Substitutions in a nanobody designed against GlmU

The target is the bifunctional UDP-N-acetylglucosamine diphosphorylase/glucosamine-1-phosphate N-acetyltransferase GlmU from Actinomycetota, possibly just one domain of it: MNDRWQLALAERELRARINKQWLANGVTMVDPRQTFIDVTVQIGKDVTLLPGTILQGATVIGDNCEIGPNTRLIDTVVGSGSHVESTVARTSTIGKNAHVGPFANLEPRSSVADNAITSSFYDGQQ

The starting binder is a 126-residue nanobody (VHH): EVQLVESGGGLVQAGGSLRLFCAASGFDLRFYTIAWLRQAPGKRREWVADIFTTVSAEYADSVKDRFTISRDNAKNTVSLQMNSLKPEDTAIYFCARAPLGDPGVKWDPDEGGDYWGQGTQVTVSS

This is the structural model for those sequences.
């Protein structure tokens, strides 16, 4: 697989397979073609993923969350009932019923408390 | 109710090994950072190690390369493998759940967490 075109086709097929499984398990996706989920990710019940959502690594999404649009979570856990919009988060923790973003940046090992509502352009640091 | 229970402590000769366990109940371990702290007689409690996900462990300099923290989500436990033990490792060891941060408030790992156990004694003889 040395051809970058062939690699892109393989990734598209894998994405479709992964997303089909999550849709069958009750995850809502507004646009599966714009939803990117690593095989290692865990997603709870009644989660909605908006377009441009990228979930990577050891990320865990609790029940009843809404993630996106344009949101990238890497090795990040999100407590149940939370809304995460236009946010990049790395190795961080978002509590239950939190509202994060838009345009938030969570640096590694930072956290957002349960029920917190961040400002736009929130910069979370350890 | 949230509980953390430490076990596995005991008496061991210098150079030996011991494995501590922290059993969590009343919450889903996947959504929290779990830390190990220790307190020797007459000394302040100090942070030893913590684990956010299986890929995000950190260690105090004094235990680096000798101690390994790991997580077993199926058993809802965190463990601390302690090798090459020294008399200065003698302490009561506690596990603690790190609090989720308020926006703009920095967590101090030496303060432990919002819940912690009763501790388990480790004694290293010379």
């Amino acid at each position: 697989m040395n051809d970058r075109w062939q690699l892109a086709l393989a990734e598209r097929e894998l994405r479709a397979r992964i997303n089909k499984q999550w849709l069958a398990n009750g995850v809502t996706m507004v646009d599966p073609r714009q939803t990117f989920i690593d095989v290692t990710v865990q997603i709870g019940k009644d989660v909605t993923l908006l377009p441009g959502t990228i979930l990577q690594g050891a990320t865990v999404i609790g029940d009843n969350c809404e993630i996106g649009p344009n949101t990238r979570l890497i090795d990040t856990v999100v407590g149940s009932g939370s809304h995460v919009e236009s946010t990049v988060a790395r190795t961080s923790t978002i509590g239950k019923n939190a509202h994060v973003g838009p345009f938030a940046n969570l640096e590694p090992r930072s956290s957002v408390a349960d029920n917190a509502i961040t400002s736009s352009f929130y910069d979370g640091q350890q | 109710e949230v509980q953390l229970v430490e076990s596995g402590g005991g008496l061991v000769q210098a150079g030996g090994s011991l494995r501590l366990f922290c059993a969590a109940s009343g919450f889903d371990l996947r959504f929290y950072t779990i830390a190990w702290l220790r307190q020797a007689p007459g000394k302040r409690r100090e942070w030893v190690a913590d684990i956010f996900t299986t890929v995000s462990a950190e260690y105090a300099d004094s235990v680096k390369d000798r101690f390994t923290i790991s997580r077993d989500n199926a058993k809802n436990t965190v463990s601390l493998q302690m090798n090459s033990l020294k008399p200065e490792d003698t302490a009561i060891y506690f596990c603690a759940r790190a609090p989720l941060g308020d926006p703009g408030v920095k967590w101090d790992p030496d303060e432990g967490g919002d819940y912690w156990g009763q501790g388990t004694q480790v004694t290293v003889s010379s």

The site is made of target loops. At the outset, binder CDR1 lies against target Gln42, Val60 and Val77, CDR2 reaches from target Ala58 and Asp75 to Arg109, and CDR3 meets target Thr93, Ser111, Ala113 and the end of the chain. Numbering is sequential along each chain and follows no antibody scheme.

All structures here are predicted, and every verdict on binding is computed from them, not measured. Each round alters the best design so far, called the template.

1. The substitutions p.Asp102Asn/p.Pro103Gly/p.Gly104Tyr all fall in CDR3. Pro103 rests on target Ala116 and Tyr122, while binder Asp102 and Gly104 only graze target Ala113 and Tyr122, respectively. Predicted binding improves, and this variant becomes the template. Asn102 hydrogen-bonds to the backbone of target Ala113, although binder Gly101 loses its own bond there, and the new Tyr104 contacts target Arg109 and Gln126. Binder Gly103 and Val105 pair backbone to backbone with target Ser111 and Arg109. Glycine has the flexibility and amide hydrogen that proline lacks, which may permit this pairing, but no substitution is tested alone.

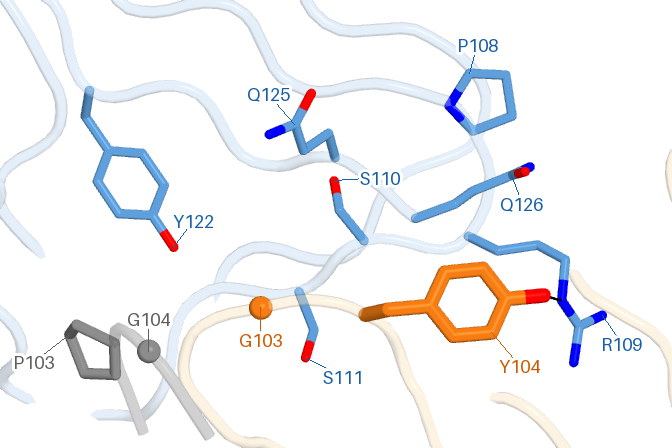
Close-up of p.Pro103Gly/p.Gly104Tyr with the old binder laid onto the new pose, showing old side chains in gray, new in orange and target residues, including Arg109, Ser111 and Tyr122, in blue. Each close-up shows one of several predicted models, with close polar atoms joined by dashes; a bond that most other predictions lack is treated as absent in the text.

2. In p.Glu58Tyr/p.Pro99Lys, the CDR2 glutamate starts in a salt bridge with target Arg109, and the CDR3 proline has no lasting contact. By the model's reckoning, the variant is a stronger binder than the template and replaces it. Tyr58 lies against target Arg109, Lys99 finds no steady partner, and binder Gly101 regains its backbone bond to target Ala113. An aromatic ring can suit arginine's flat, charged group, which may offset the lost salt bridge, though removing the proline could also help CDR3 settle.

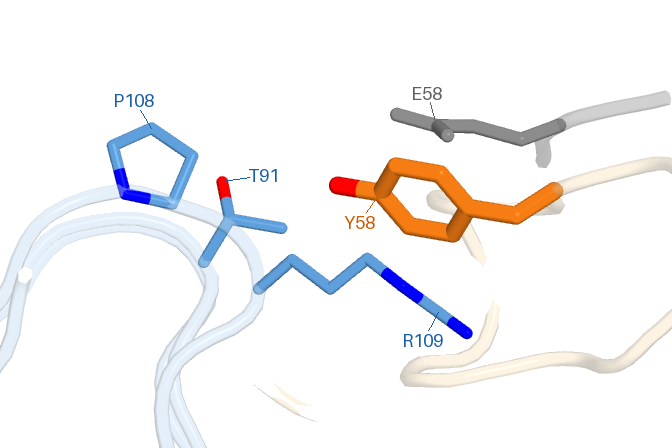
The p.Glu58Tyr substitution beside target Thr91, Pro108 and Arg109.

3. Next is p.Arg30Ile/p.Gly103Ser/p.Tyr104Lys. Arg30 in CDR1 hydrogen-bonds to target Gln42 and touches Val60. In CDR3, Gly103 pairs with target Ser111, and Tyr104 contacts target Arg109 and Gly124. With these substitutions, predicted affinity falls sharply, so the template stands. Lys104 gains a salt bridge to target Glu107, but Ile30 keeps only target Val60, and binder positions 101 to 103 lose bonds to the target backbone. Disturbed pairing along CDR3 plausibly outweighs the new charge pair.

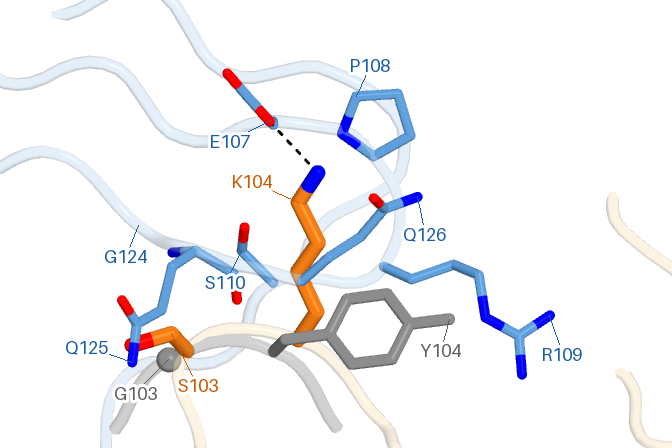
The p.Gly103Ser/p.Tyr104Lys substitutions with target Glu107, Arg109 and Gln125.

4. In p.Thr33Ser/p.Gly103His/p.Val105Glu, the CDR1 threonine only brushes target Thr93, while the glycine and valine pair with the backbone of target Ser111 and Arg109. Our calculations indicate that the combination disfavors complex formation, and it is dropped. Ser33 stays marginal, His103 and Glu105 make only glancing contacts, and binder Asn102 lets go of target Ala113. The lost CDR3 hydrogen bonds are the likely cause.

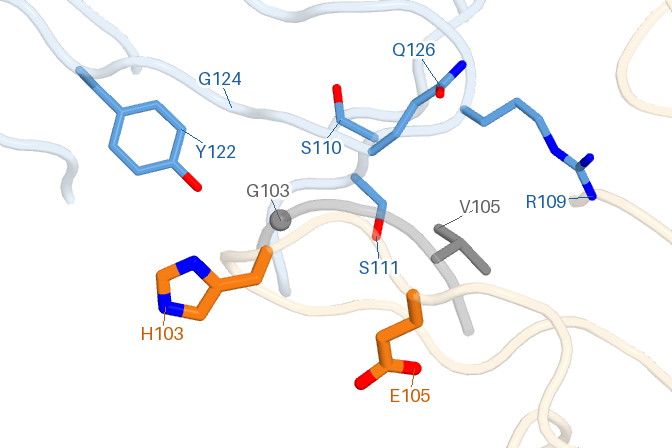
The p.Gly103His/p.Val105Glu substitutions near target Arg109, Ser111 and Tyr122.

5. This round tries p.Phe52Tyr/p.Thr53Asn/p.Tyr104Lys. In CDR2, Phe52 sits on target Thr91 and Ser92, and Thr53 skims target Asp75 and Val77. Binder Tyr104 contacts target Arg109 and Gly124. The modelled grip tightens, and all three substitutions enter the template. Tyr52 hydrogen-bonds to target Arg109, Asn53 to the backbone of target Asp75, and the unchanged Thr33 to target Thr93. Lys104 forms a salt bridge with target Glu107 while lying along Arg109 and Gln126. Better matching of polar groups probably explains the gain, though the credit cannot be divided. Since Lys104 also appears in round 3, suspicion there shifts toward its companions.

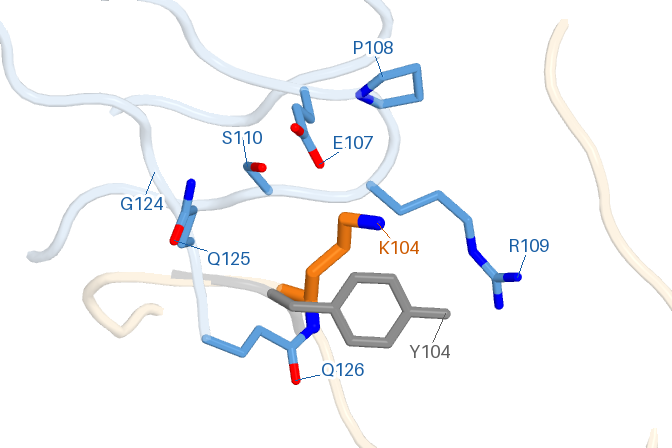
The p.Tyr104Lys substitution with target Glu107, Arg109 and Gln126.

6. The pair p.Arg30Ile/p.Val55Ala replaces the arginine bonded to target Gln42 and a CDR2 valine resting on target Ala58. Predicted binding deteriorates, and the template is kept. Ile30 reaches target Val60 but has no polar side chain to offer Gln42. Binder Ala55 hardly reaches the surface, and Phe31 loses target Val78. Either the missing hydrogen bond or the thinner packing could be responsible.

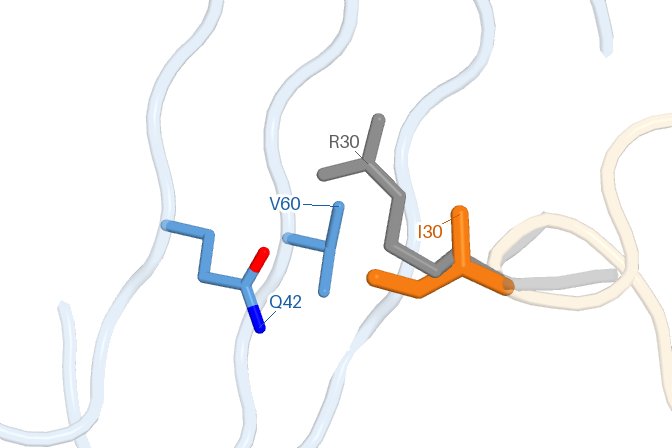
The p.Arg30Ile substitution beside target Gln42 and Val60.

7. In p.Tyr52Leu/p.Val55Ala/p.Gly101Val, the tyrosine starts against target Thr91 and Arg109, and the valine against target Ala58. The CDR3 glycine uses its backbone to bond with target Ser111, Val112 and Ala113. By the model's reckoning, this variant is a far weaker binder than the template, and it is discarded. No reliable pose emerges, so contacts cannot explain the result.

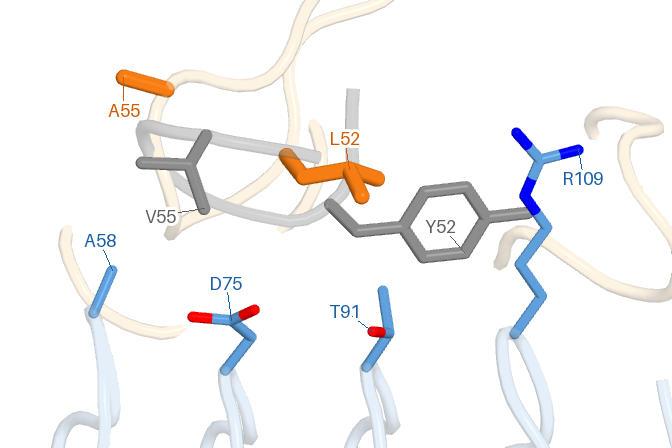
The p.Tyr52Leu/p.Val55Ala substitutions with target Ala58, Asp75, Thr91 and Arg109.

8. Next, p.Ser56Pro/p.Gly103Asp changes a CDR2 serine that grazes target Asp75 and Thr91, plus the glycine paired with target Ser111. With this pair, computed affinity falls steeply, and neither is retained. Asp103 loses the backbone pairing and Pro56 has no steady contact. Binder Asn53 gives up target Ala58 and Asp75, which binder Thr54 touches instead. Proline may reshape CDR2 while aspartate unsettles CDR3.

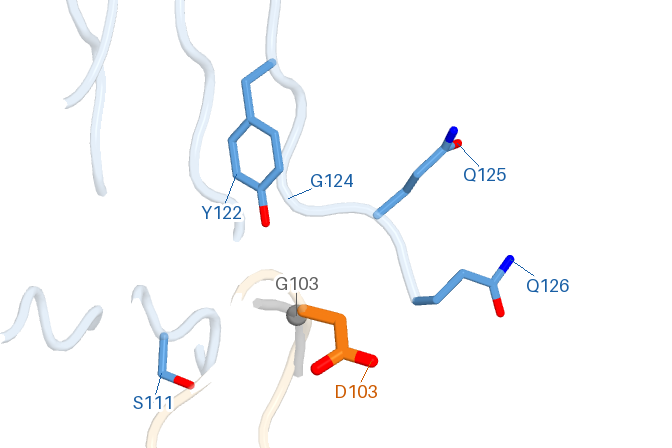
The p.Gly103Asp substitution near target Ser111, Tyr122 and Gln126.

9. The pair p.Tyr52Leu/p.Gly101Val revisits the tyrosine on target Thr91 and Arg109 and the glycine bonded along target Ser111 to Ala113. Our calculations indicate that it strongly disfavors complex formation, so the template stands. Leu52 still packs against target Val77, Thr91 and Ser92, but binder Val101 has no steady contact and its neighbor Leu100 leaves target Thr93. A branched side chain at 101 probably prevents the close backbone approach that glycine allows.

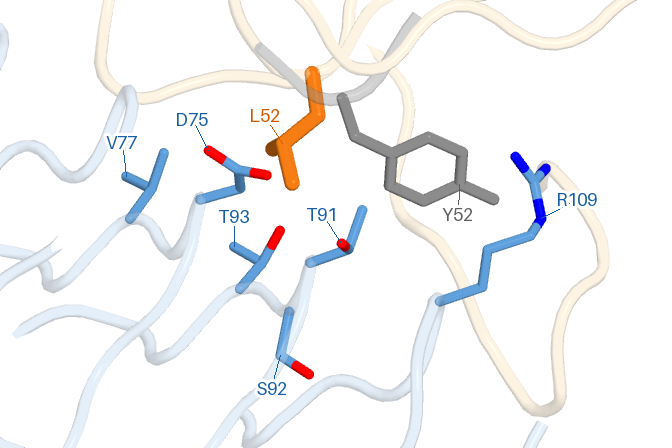
The p.Tyr52Leu substitution with target Val77, Thr91, Ser92 and Arg109.

10. In p.Tyr52Leu/p.Tyr58His, both CDR2 tyrosines start against target Arg109, with the first also touching target Thr91. The predicted grip neither tightens nor loosens appreciably, and the template is unchanged. Leu52 moves onto target Val77, His58 keeps a ring against target Arg109, and binder Thr33 loses its bond to target Thr93. The hydrogen bonds from binder positions 33 and 52 thus seem dispensable here, perhaps offset by new packing nearby. This points to Val101 as the main liability in round 9.

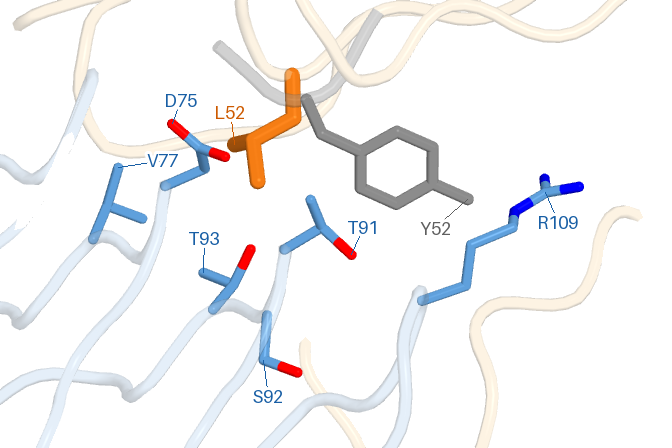
The p.Tyr52Leu substitution among target Asp75, Val77, Thr93 and Arg109.

11. This round combines p.Arg30Ile/p.Gly101Val/p.Val105Pro. The arginine bonds to target Gln42, the glycine to target Ser111 through Ala113, and the valine to the backbone of target Arg109. Predicted binding deteriorates severely, and the variant is dropped. The model cannot place the binder with confidence, leaving no contacts to interpret. Val101 is again a suspect, and proline at 105 would remove an amide hydrogen available for backbone pairing.

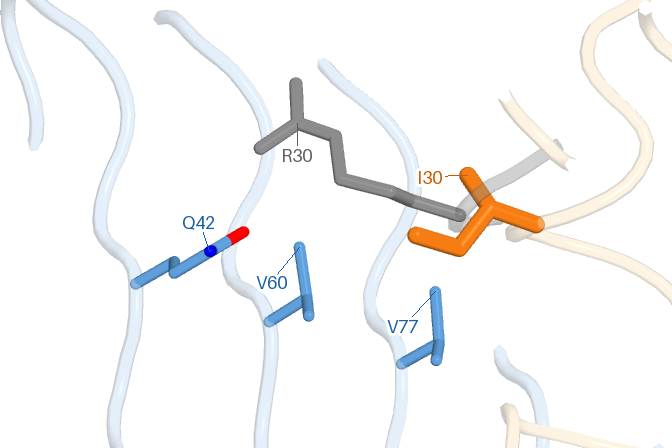
The p.Arg30Ile substitution with target Gln42, Val60 and Val77.

12. In p.Asp28Lys/p.Arg30Ile/p.Tyr52Leu, the CDR1 aspartate has no regular partner, the arginine bonds to target Gln42, and the tyrosine contacts target Thr91 and Arg109. By the model's reckoning, the variant binds more weakly than the template, which stays. Lys28 remains unengaged, Ile30 rests on target Val60, and Leu52 on target Val77 and Thr91. Because round 10 tolerates Leu52, losing Arg30 is a plausible cause. As in round 6, binder Phe31 also slips off target Val78.

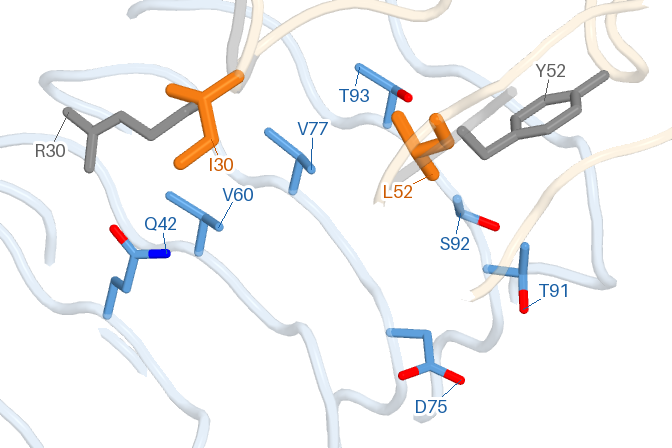
The p.Arg30Ile/p.Tyr52Leu substitutions with target Gln42, Val60, Val77 and Thr91.

13. Next, p.Thr33Glu/p.Val55Ile alters the threonine bonded to target Thr93 and the valine on target Ala58. With these substitutions, expected affinity falls a long way, and both are discarded. Glu33 finds no steady partner, and Ile55 only skims target Ala58. The larger side chains may fit poorly, and burying an unpaired glutamate would be costly, but the contacts alone do not account for so large a drop.

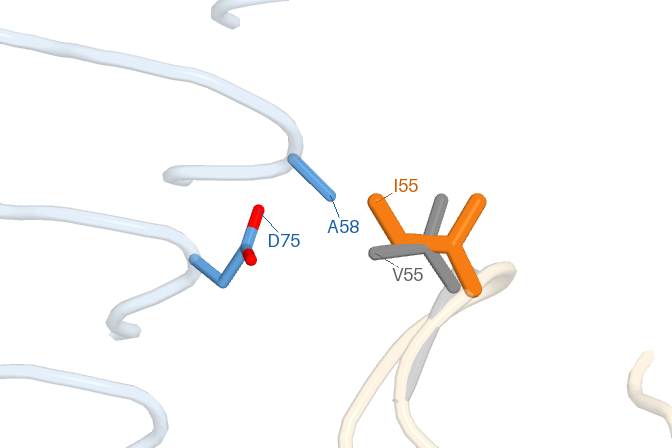
The p.Val55Ile substitution beside target Ala58 and Asp75.

14. In p.Asn53Tyr/p.Leu100Ile, the asparagine touches target Ala58 and bonds to the Asp75 backbone, while the CDR3 leucine leans on target Thr93. Our calculations indicate that the pair strongly disfavors complex formation, so it is not kept. Yet Tyr53 bonds to the backbone of target Asp75 and Thr76, Ile100 retains target Thr93, and CDR3 gains hydrogen bonds. Binder Thr33 and Tyr52 lose theirs, but round 10 tolerates similar losses. The contacts leave this result unexplained.

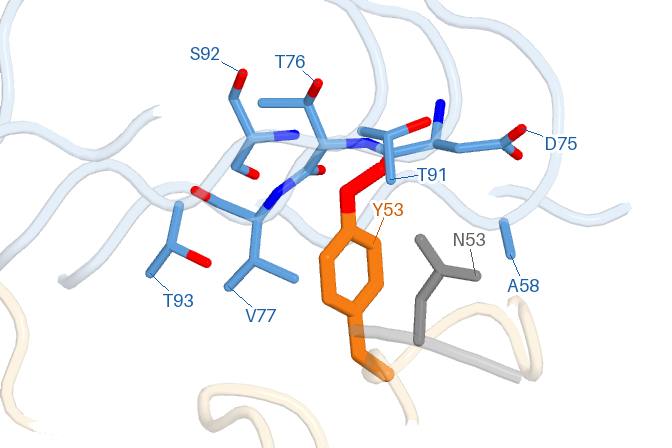
The p.Asn53Tyr substitution with target Ala58, Asp75, Thr76 and Val77.

15. The pair p.Asn53Ala/p.Asn102Trp replaces two asparagines that bond to the target backbone, at Asp75 and Ala113 respectively. The modelled grip loosens greatly, and the template stands. Ala53 touches target Val77, Trp102 merely brushes target Ser111 and Gln126, and binder Val105 loses its pairing with target Arg109. Neither replacement reproduces the asparagine's bond, which suggests that compact polar side chains suit these spots.

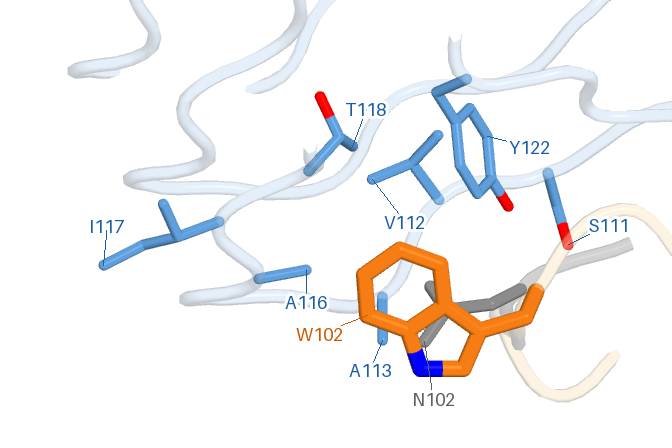
The p.Asn102Trp substitution near target Ser111, Ala113 and Tyr122.

16. In p.Thr33Leu/p.Lys104Met, the threonine bonds to target Thr93, and the lysine pairs with target Glu107 alongside Arg109 and Gln126. Predicted binding deteriorates, and neither substitution is retained. Leu33 has no lasting contact, while Met104 lies against target Arg109, Ser110 and Gln125. Methionine offers a long chain without the charge, so the missing salt bridge probably contributes.

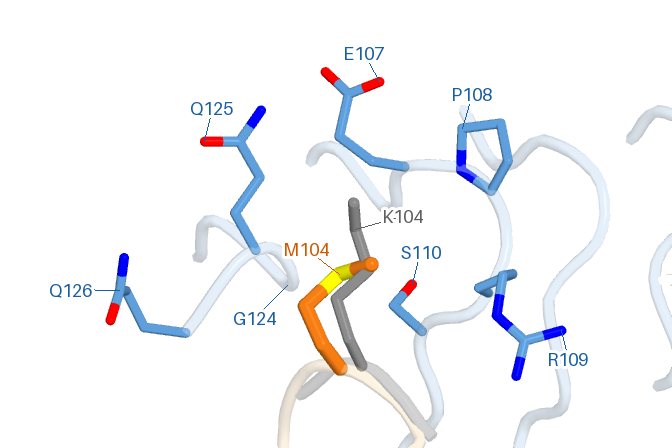
The p.Lys104Met substitution with target Glu107, Arg109, Ser110 and Gln125.

17. This round tries p.Phe31Val/p.Gly103Glu. The CDR1 phenylalanine covers target Val60, Gly62, Val77 and Val78, and the glycine pairs with target Ser111. By the model's reckoning, the variant is a much weaker binder than the template, and it is set aside. There is no trustworthy pose to inspect. Valine may be too small for that nonpolar patch, and glutamate may disrupt CDR3 pairing.

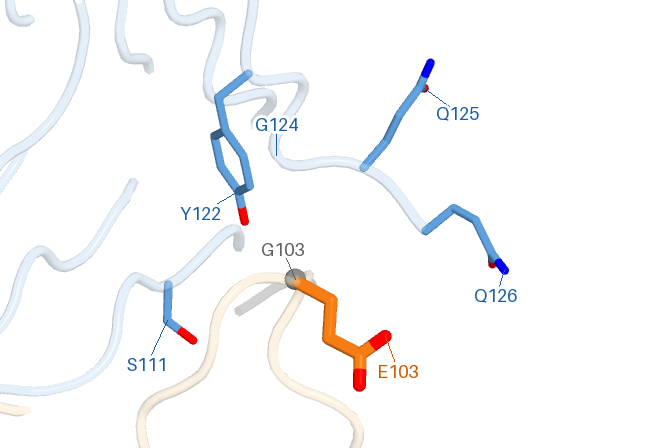
The p.Gly103Glu substitution near target Ser111, Tyr122 and Gln125.

18. The pair p.Tyr52Val/p.Gly103Tyr changes the tyrosine on target Thr91 and Arg109 and the glycine paired with target Ser111. With these substitutions, predicted affinity falls, and the template remains. Val52 keeps only target Thr91, while Tyr103 makes fleeting contacts and lacks the backbone bond. Every replacement tried for Gly103 loses that bond, suggesting that the pairing leaves little room for a side chain.

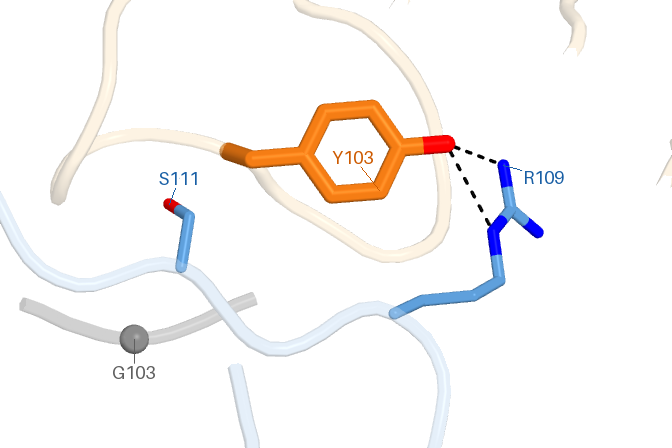
The p.Gly103Tyr substitution with target Arg109 and Ser111, the old binder laid onto the new pose.

The best design is the template from round 5, carrying p.Phe52Tyr/p.Thr53Asn/p.Glu58Tyr/p.Pro99Lys/p.Asp102Asn/p.Pro103Gly/p.Gly104Lys. It has a confidently modelled interface and is predicted to bind far better than the starting nanobody.

Its sequence is: EVQLVESGGGLVQAGGSLRLFCAASGFDLRFYTIAWLRQAPGKRREWVADIYNTVSAYYADSVKDRFTISRDNAKNTVSLQMNSLKPEDTAIYFCARAKLGNGKVKWDPDEGGDYWGQGTQVTVSS

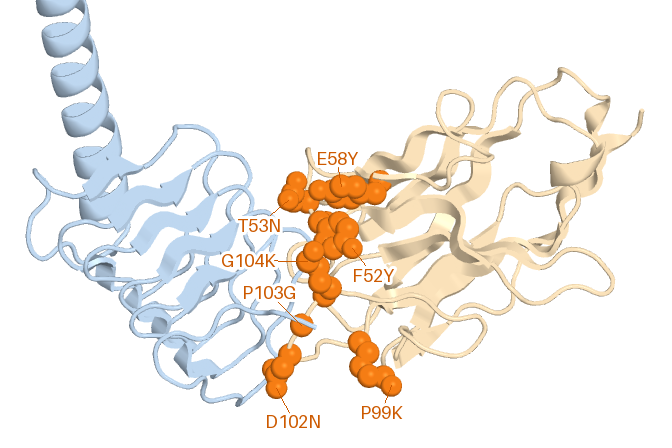
The whole final complex, with the target pale blue, the binder pale orange and side chains that differ from the start as orange spheres.

Above all, the predictions favor a CDR3 whose backbone can pair with the target between Arg109 and Ala113. On the binder, that means glycine at 101 and 103, asparagine at 102 and valine retained at 105. A long, positive side chain at 104 adds a salt bridge to target Glu107, while binder Leu100 and Lys106 flank this stretch on target Thr93 and Gln126.

In CDR1, they favor Arg30 for target Gln42, aromatic Phe31 over the target's valines, and small, polar Thr33. In CDR2, they favor compact Asn53 and Val55 near target Ala58 and Asp75, with binder Asp50 and a ring at 58 around target Arg109. Binder position 52 looks more forgiving, since leucine is tolerated there alongside His58.

The predictions argue against replacing either of those CDR3 glycines, putting isoleucine at 30, or adding bulk at 33, 53 or 102. Because every round changes several residues, these preferences are inferences, best supported where they recur, at binder positions 30, 101 and 103.